Designing a minibinder for a YopX domain protein

The target is a YopX protein domain-containing protein from Bacteroidota.

Target sequence: MEKFTVKIKKVDWIDKGNPEAEVLFEVNGIELWAFCHPCDFTEDEIADVCFNIVDEKIIESIFWDENKEKKKKIVPAKNYRCQYYCYGQLIGIHPVKIDCGRVVFDYGDWINDERAIGSFVYFVIARLDVSRIKTPTKH

Starting minibinder: MKVPPLDPSMSKSEGVEIMTDAVEKYAKENDFGDPSGIRKYLRLQFIKHKFKKAKSLSEVQKVAEVFQEKVDKFEKEKEQ

The predicted pose of the binder on its target:
């Protein structure tokens, strides 16, 4: 699990009672929007977070195309601010880590062949999720 | 190769097991040892990953259609 320290910039509630929100945050010098449920973030908070990649709605014929230009970048989609087109380099396999420049994404543990390390790849994050990393609750 | 058919009465877990075994078998029989083979290996490993994340038998079937499409493409490329 990759851990990030972020500054929460905006909390746009979808359903405050549920609680679901889209959250704008700054991480490593860039701003990203991500979905959060449950959300307890407040604006201007500094928080430790982890990301989750939702890819359920994308049947990927192009997910792992070779990144011919060897780019490392995160491109927000025009129609959904929590969706990203990502270009990066595979830098690890236990877990799968993809260095997209400002963010290294953890994409789970599903590659076992070390020869994959170093490949430049493209992938789509259908929805980026963000979650607070919490200390255990005292009772 | 033909991707195994799914029986609509199967559990999601049975469908996943059948399909991940089929992906593994296909990958083994077609050892992708060269640089272009790594890209094909990665696509097969991602397909296996999507099977494992499926939440219903219907989703398993959708991923199976993609798996068949990729198998057809890979085998056409071998004919060159």
């Amino acid at each position: 699990m990759e851990k990030f320290t972020v500054k929460i910039k905006k909390v746009d509630w979808i359903d405050k009672g549920n609680p679901e929100a889209e959250v704008l945050f700054e991480v490593n010098g860039i701003e990203l929007w991500a979905f959060c449920h449950p959300c307890d973030f407040t604006e201007d908070e500094i928080a430790d977070v982890c990301f989750n990649i939702v890819d359920e709605k994308i049947i990927e014929s192009i997910f792992w195309d070779e990144n011919k230009e060897k780019k490392k970048k995160i491109v927000p989609a025009k129609n959904y601010r929590c969706q990203y087109y990502c270009y990066g380099q595979l830098i690890g396999i236990h877990p799968v880590k993809i260095d997209c420049g400002r963010v290294v994404f953890d994409y789970g543990d599903w590659i076992n062949d070390e020869r994959a390390i170093g490949s430049f790849v493209y992938f789509v994050i259908a929805r980026l999720d963000v979650s607070r990393i919490k200390t255990p609750t005292k009772h | 190769m033909k991707v195994p058919p799914l029986d609509p009465s199967m559990s999601k877990s049975e469908g996943v097991e059948i399909m991940t075994d089929a992906v593994e078998k296909y990958a083994k029989e077609n050892d992708f040892g060269d640089p272009s083979g790594i890209r094909k290996y990665l696509r097969l490993q991602f397909i296996k990953h999507k099977f494992k994340k499926a939440k219903s038998l219907s989703e398993v079937q959708k991923v199976a259609e993609v798996f068949q499409e990729k198998v057809d493409k890979f085998e056409k490329e071998k004919e060159q």

Every structure and binding outcome here is a computed prediction, not a measurement.

The starting design is our first reference, the best design so far. Its Lys53, in helix 2, only grazes the target's Asp55. Does Lys53Asn undermine what the reference does well? No, the mutant is predicted to keep pace. Asn53 finds no steady partner, which suggests that such a faint contact adds little here. The reference stays.

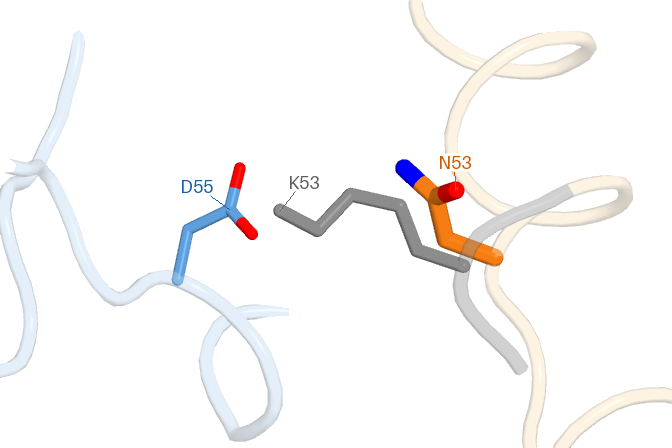
Lys53Asn near the target's Asp55, with the old side chain gray, the new one orange and target residues blue. The close-ups each come from a single predicted structure, whose polar contacts are dashed; some don't hold up in repeat predictions, and the text doesn't count them.

The binder's Leu42, in helix 2, rests against the target's Ile111 and Ala116. Does Leu42Ile leave the target bound more firmly? Yes, more firmly, by prediction. Ile42 keeps both partners and also reaches the target's Trp110. Isoleucine branches closer to the backbone, a shape that probably fits this hydrophobic patch better. This mutant becomes the reference.

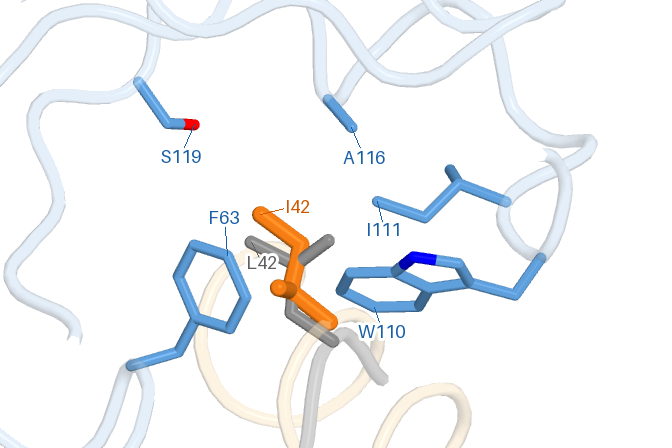
Leu42Ile beside the target's Trp110, Ile111 and Ala116.

In helix 2, Ile42 and Gln45 both touch the target's Trp110, while Lys53 now forms a salt bridge with its Asp55. In which direction does Ile42Val + Gln45Leu + Lys53Phe push binding? Nowhere; predicted binding stays put. The binder shifts, bringing Val42 against the target's Ala116 and Ser119, Leu45 against Ile111 and Phe53 against Asp55. New packing may offset what is lost, and the reference is unchanged.

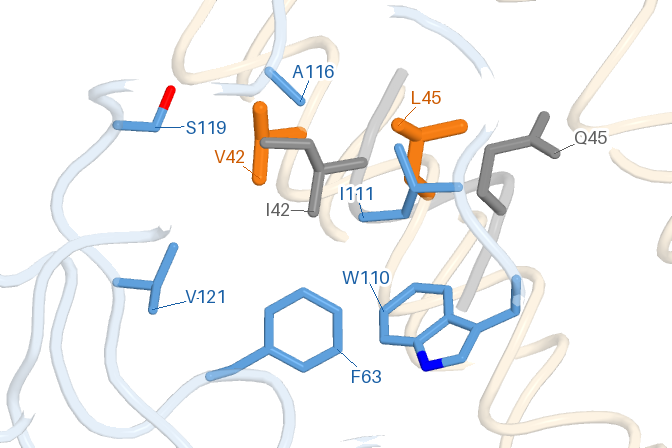
Ile42Val + Gln45Leu near the target's Trp110, Ile111, Ala116 and Ser119.

His49, further along helix 2, lies against the target's Trp110. Any binding penalty from His49Glu? Yes, a predicted penalty. Glu49 still touches Trp110, but the binder's Phe46 loses the target's Trp64. A carboxylate is probably a poorer neighbor for tryptophan than a histidine ring, so His49 stays.

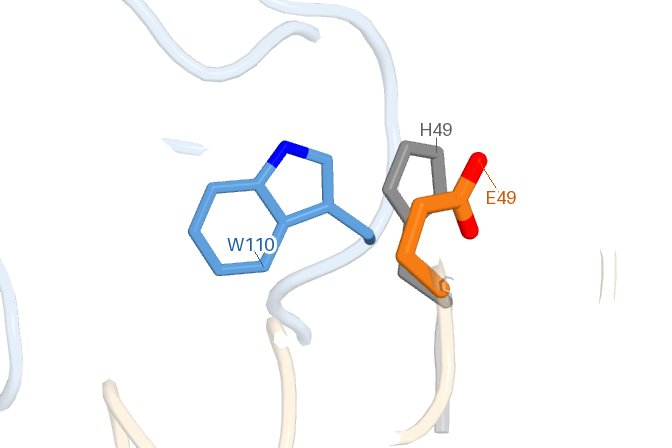
His49Glu beside the target's Trp110.

In helix 2, Arg43 leans on the target's Trp64 and hydrogen-bonds to its backbone, and Phe46 sits among its Ile62, Trp64 and Trp110. Val66, in helix 3, touches the target's Ile59 and Glu60. Is the Arg43Lys + Phe46Ile + Val66Ala mutant a stronger binder? No, it is predicted to be far weaker, with no reliable placement on the target. Losing the aromatic ring is a plausible cause, but the replacements cannot be judged separately. None is kept.

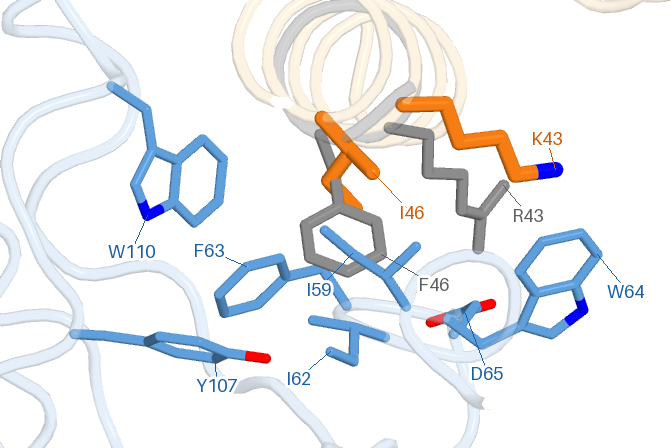
Arg43Lys + Phe46Ile near the target's Ile62, Trp64 and Trp110.

Tyr41, in helix 2, rests on the target's Asp113 and hydrogen-bonds to its backbone. The binder's loop residue Lys55 brushes the target's Glu56, and Val66 touches Ile59 and Glu60. Would Tyr41Lys + Lys55Arg + Val66Ala disrupt binding? Yes, modelled binding suffers. Lys41 forms a salt bridge with Asp113 but sits near the target's positive Arg115, Arg55 has no steady partner, and Ala66 hardly reaches Ile59. Repulsion and thinner packing may both contribute. The reference stands.

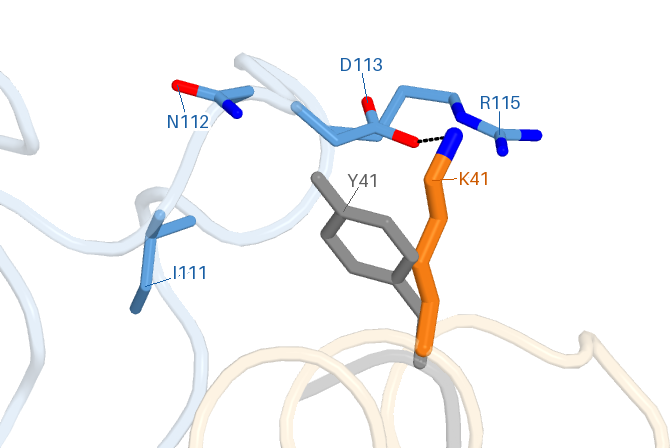
Tyr41Lys beside the target's Asp113 and Arg115.

Val63, in helix 3, makes only glancing contact with the target's Ile59. Does Val63Gly undermine the reference? Yes, predicted binding falls, so valine stays. Gly63 skims the target's Ile58 and Ile59, and the binder's Phe46 loses Trp64. Glycine tends to destabilize helices, so the cost may come from weaker support for the interface.

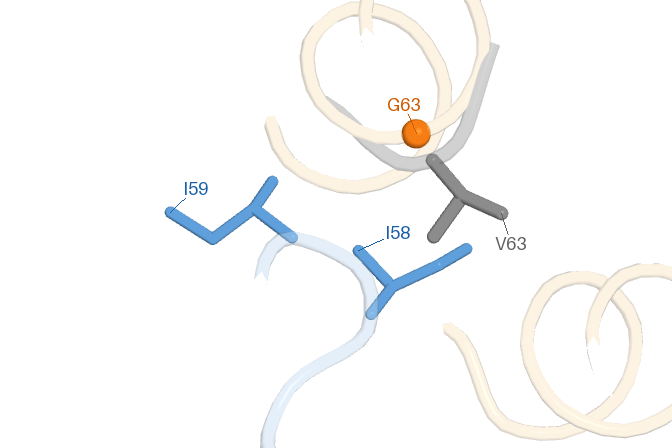
Val63Gly near the target's Ile58 and Ile59.

In helix 2, Ile38 lies against the target's Arg115 and Ala116, and Arg43 holds its Trp64. Lys62, in helix 3, just reaches the target's Ile59. Is the target held more firmly with Ile38Leu + Arg43Ser + Lys62Glu? No, less firmly, according to the prediction. The binder moves, Leu38 meets Asp113 and Arg115, and neither Ser43 nor Glu62 finds a lasting partner. Gln45 and Phe46 lose the target's Trp110 and Trp64 respectively, which may explain the decline. The mutant is dropped.

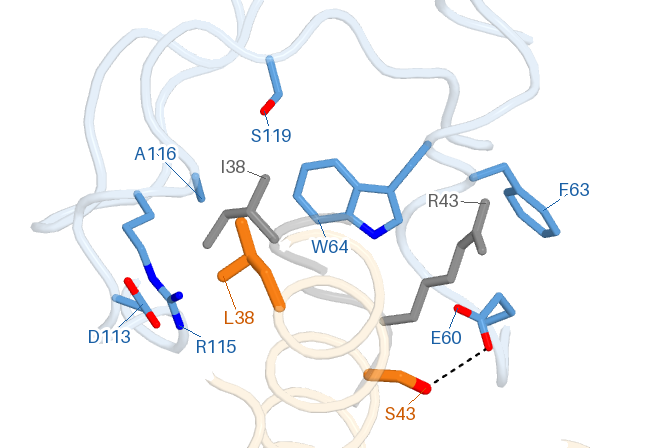
Ile38Leu + Arg43Ser near the target's Trp64, Asp113, Arg115 and Ala116.

Lys50, in helix 2, forms a salt bridge with the target's Asp55 and hydrogen-bonds to the backbone of Asp55 and Ile58. The binder's loop residue Phe32 grazes the target's Arg115, as Lys62 does Ile59. Which way does Phe32Tyr + Lys50His + Lys62Arg move binding? Neither way, in the prediction. Tyr32 remains marginal and Arg62 has no steady contact. His50 hydrogen-bonds to Asp55 and rests on Ile58, perhaps making up for the salt bridge. The reference stays.

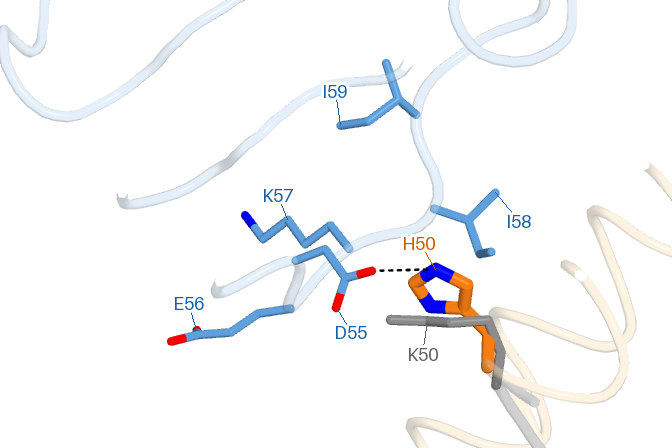
Lys50His near the target's Asp55 and Ile58.

The binder's Tyr41 still rests on the target's Asp113 and bonds to its backbone. Does Tyr41Arg alone carry a penalty? Yes, a computed penalty, and tyrosine stays. Like the earlier lysine, Arg41 pairs with Asp113 while approaching the target's Arg115. The salt bridge apparently cannot repay both the nearby like charge and the loss of tyrosine's packing and hydrogen bond.

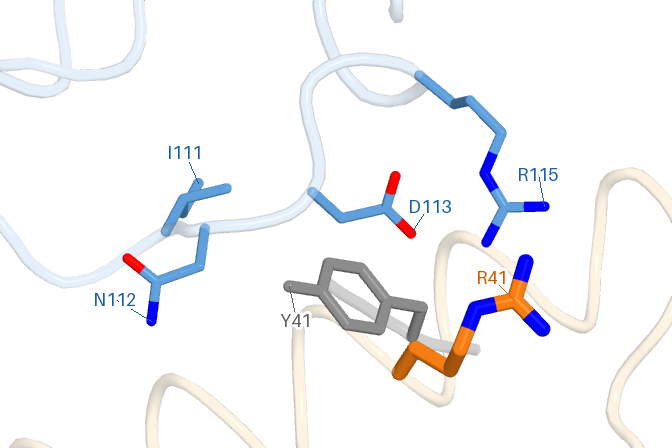
Tyr41Arg beside the target's Asp113 and Arg115.

Along helix 2, Gln45 touches the target's Trp110, Phe46 its Ile62, Trp64 and Trp110, and Lys53 pairs with its Asp55. Does Gln45Tyr + Phe46Glu + Lys53Asn make a stronger binder? No, a far weaker one is predicted, with no trustworthy bound arrangement. Asn53 was tolerated earlier, and a charge among hydrophobic residues makes Glu46 the main suspect, though Tyr45 may contribute. None is carried forward.

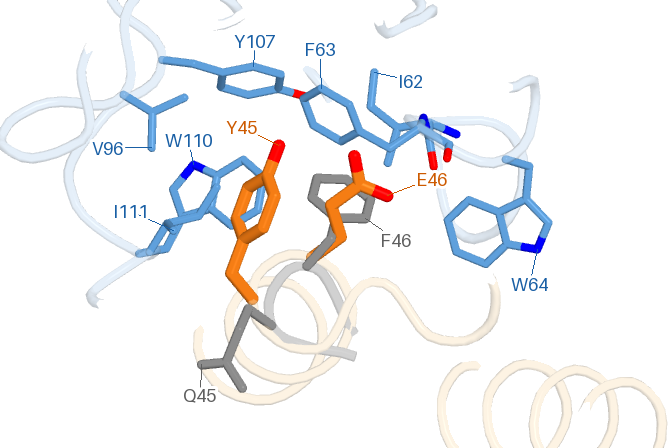
Gln45Tyr + Phe46Glu, laid onto the reference's pose, near the target's Ile62, Trp64 and Trp110.

The binder's Phe32 skims the target's Arg115, while Arg43 and Phe46 both contact its Trp64. Would Phe32Tyr + Arg43Leu + Phe46Ile disrupt binding? Yes, predicted binding is severely disrupted, and the mutant cannot be placed with confidence. Each such collapse has involved removing Phe46, which points to its ring without isolating it. The reference holds.

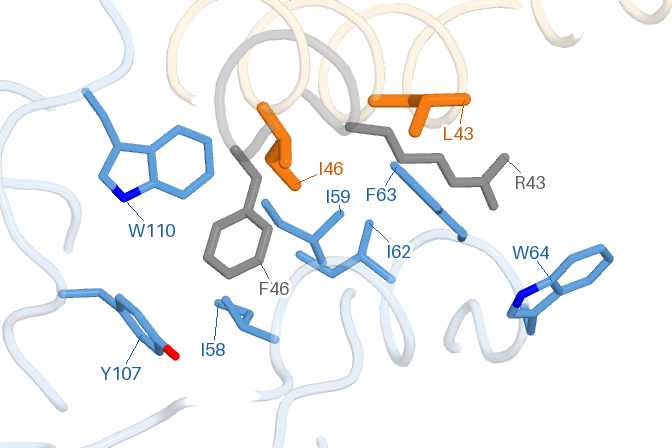
Arg43Leu + Phe46Ile near the target's Ile62, Trp64 and Trp110.

The binder's Arg43 touches both the side of the target's Trp64 and, through a hydrogen bond, its backbone. Does Arg43Gln alone undermine the reference? No, it is predicted to build on it. Gln43 gives up the hydrogen bond but lies against Trp64 and Asp65, while the binder's Ile47 and Lys50 gain the target's Phe63. A shorter side chain that still reaches Trp64 may let helix 2 settle better. This is the new reference.

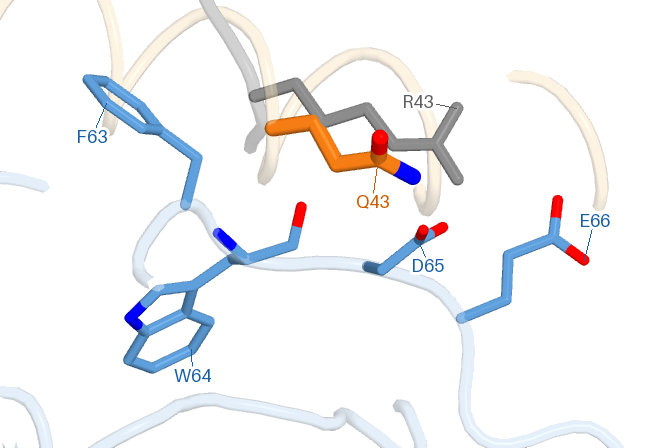
Arg43Gln beside the target's Phe63, Trp64 and Asp65.

The binder's Phe46 now nestles among the target's Phe63, Trp64, Tyr107 and Trp110. Does Phe46Met give a firmer hold? No, a looser one is predicted. Met46 keeps Trp64, Tyr107 and Trp110 but loses Phe63, as do the binder's Ile47 and Val63. Hydrophobicity alone seems insufficient, and a rigid, flat ring probably suits this aromatic pocket better. Phe46 stays.

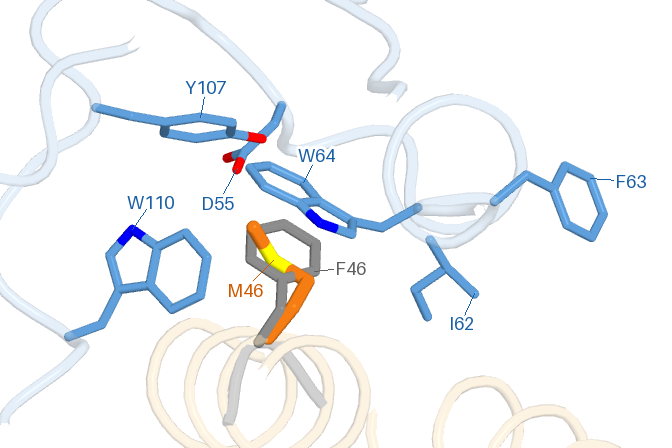
Phe46Met among the target's Phe63, Trp64, Tyr107 and Trp110.

The binder's loop residue Gly33 brushes the target's Arg115. In helix 2, Arg39 forms a salt bridge with the target's Glu66, and Lys50 forms one with Asp55 while touching Phe63. In which direction does Gly33Asp + Arg39Gln + Lys50His push binding? Upward, by prediction. Asp33 has no steady partner, Gln39 rests on Glu66 and hydrogen-bonds to the target's Phe120 backbone, and His50 bonds to Asp55 and meets Ile62. The binder's Phe46 and Val66 also gain Ile62. Better fit may outweigh the lost salt bridges, though no single replacement can take the credit. All three enter the reference.

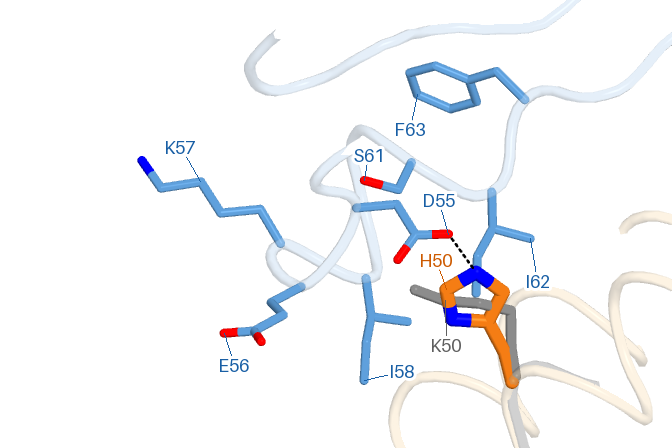
Lys50His near the target's Asp55, Ile62 and Phe63.

Glu79, near the end of helix 3, has no lasting contact with the target. Any penalty from Glu79Ala? None is predicted, and no bonus either. Ala79 likewise stays clear, as suits a position outside the interface. The reference keeps Glu79.

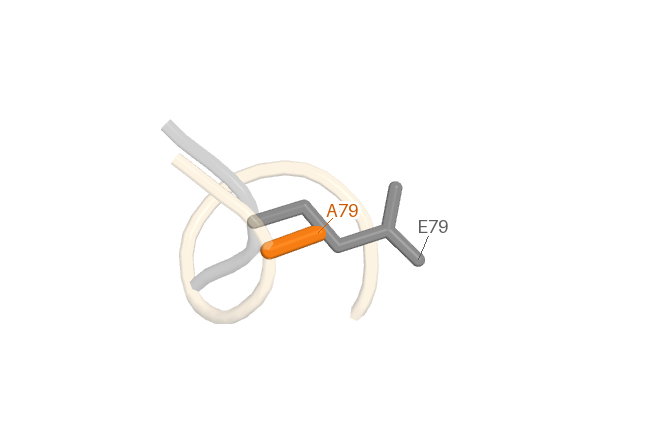
Glu79Ala, with no target residue close enough to draw.

The binder's Gln39 rests on the target's Glu66 and bonds to its Phe120 backbone. Is the Gln39Lys mutant a stronger binder? No, it is predicted to be far weaker and is set aside. Lys39 bonds to the Glu66 backbone instead, and the binder's Ile42 and Phe46 both lose Trp64. Since arginine served here earlier, charge alone is an unlikely cause, and the disturbed packing may matter more.

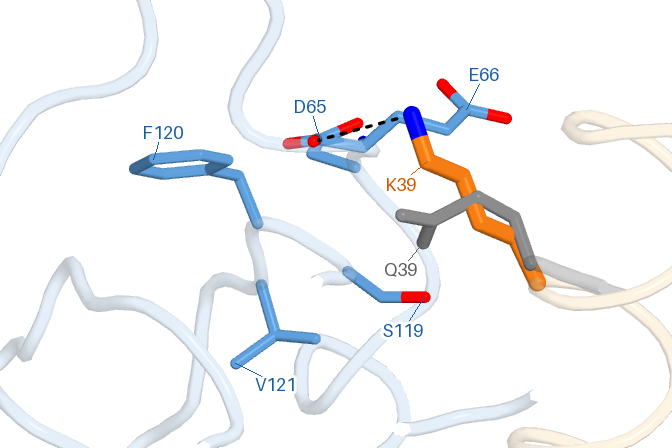
Gln39Lys beside the target's Glu66 and Phe120.

The best design is therefore Gly33Asp + Arg39Gln + Leu42Ile + Arg43Gln + Lys50His, predicted to bind far better than the start through a confidently modelled interface.

Final minibinder: MKVPPLDPSMSKSEGVEIMTDAVEKYAKENDFDDPSGIQKYIQLQFIKHHFKKAKSLSEVQKVAEVFQEKVDKFEKEKEQ

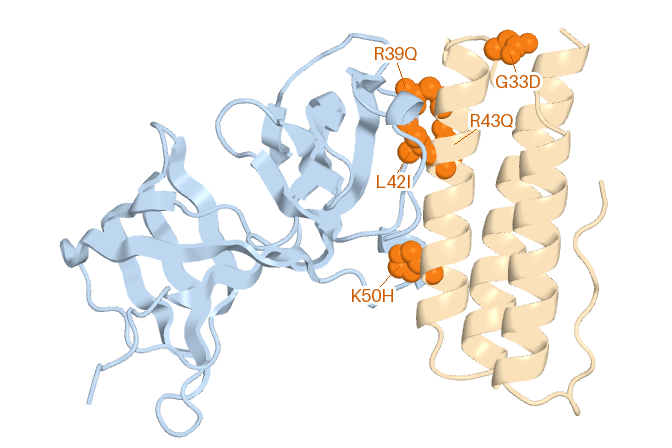
The final complex, with the target pale blue, the binder pale orange and side chains that differ from the start as orange spheres.

The predictions favor a binder whose helix 2 fills the target's hydrophobic surface around Trp64 and Trp110. Phe46 supplies an aromatic ring against those residues, Ile62 and Tyr107, while branched Ile42 extends the packing to Ile111 and Ala116. The binder's Gln45 and His49 cover Trp110, and Ile38 lies against Arg115.

Around this core, the predictions favor mostly neutral polar side chains: Gln39 for the target's Phe120 backbone, Tyr41 for Asp113, Gln43 for Trp64 and His50, favored only in combination, for Asp55. Helix 3 adds Val66 against the target's Ile62, Lys70 at the Trp64 backbone and Lys73 paired with Asp65.

They disfavor losing the ring at binder position 46, a positive charge at 41, lysine at 39, glutamate at 49 and glycine at 63. Above all, they favor keeping Phe46 against the target's Trp64, a contact that many of the mutants predicted to be weaker give up.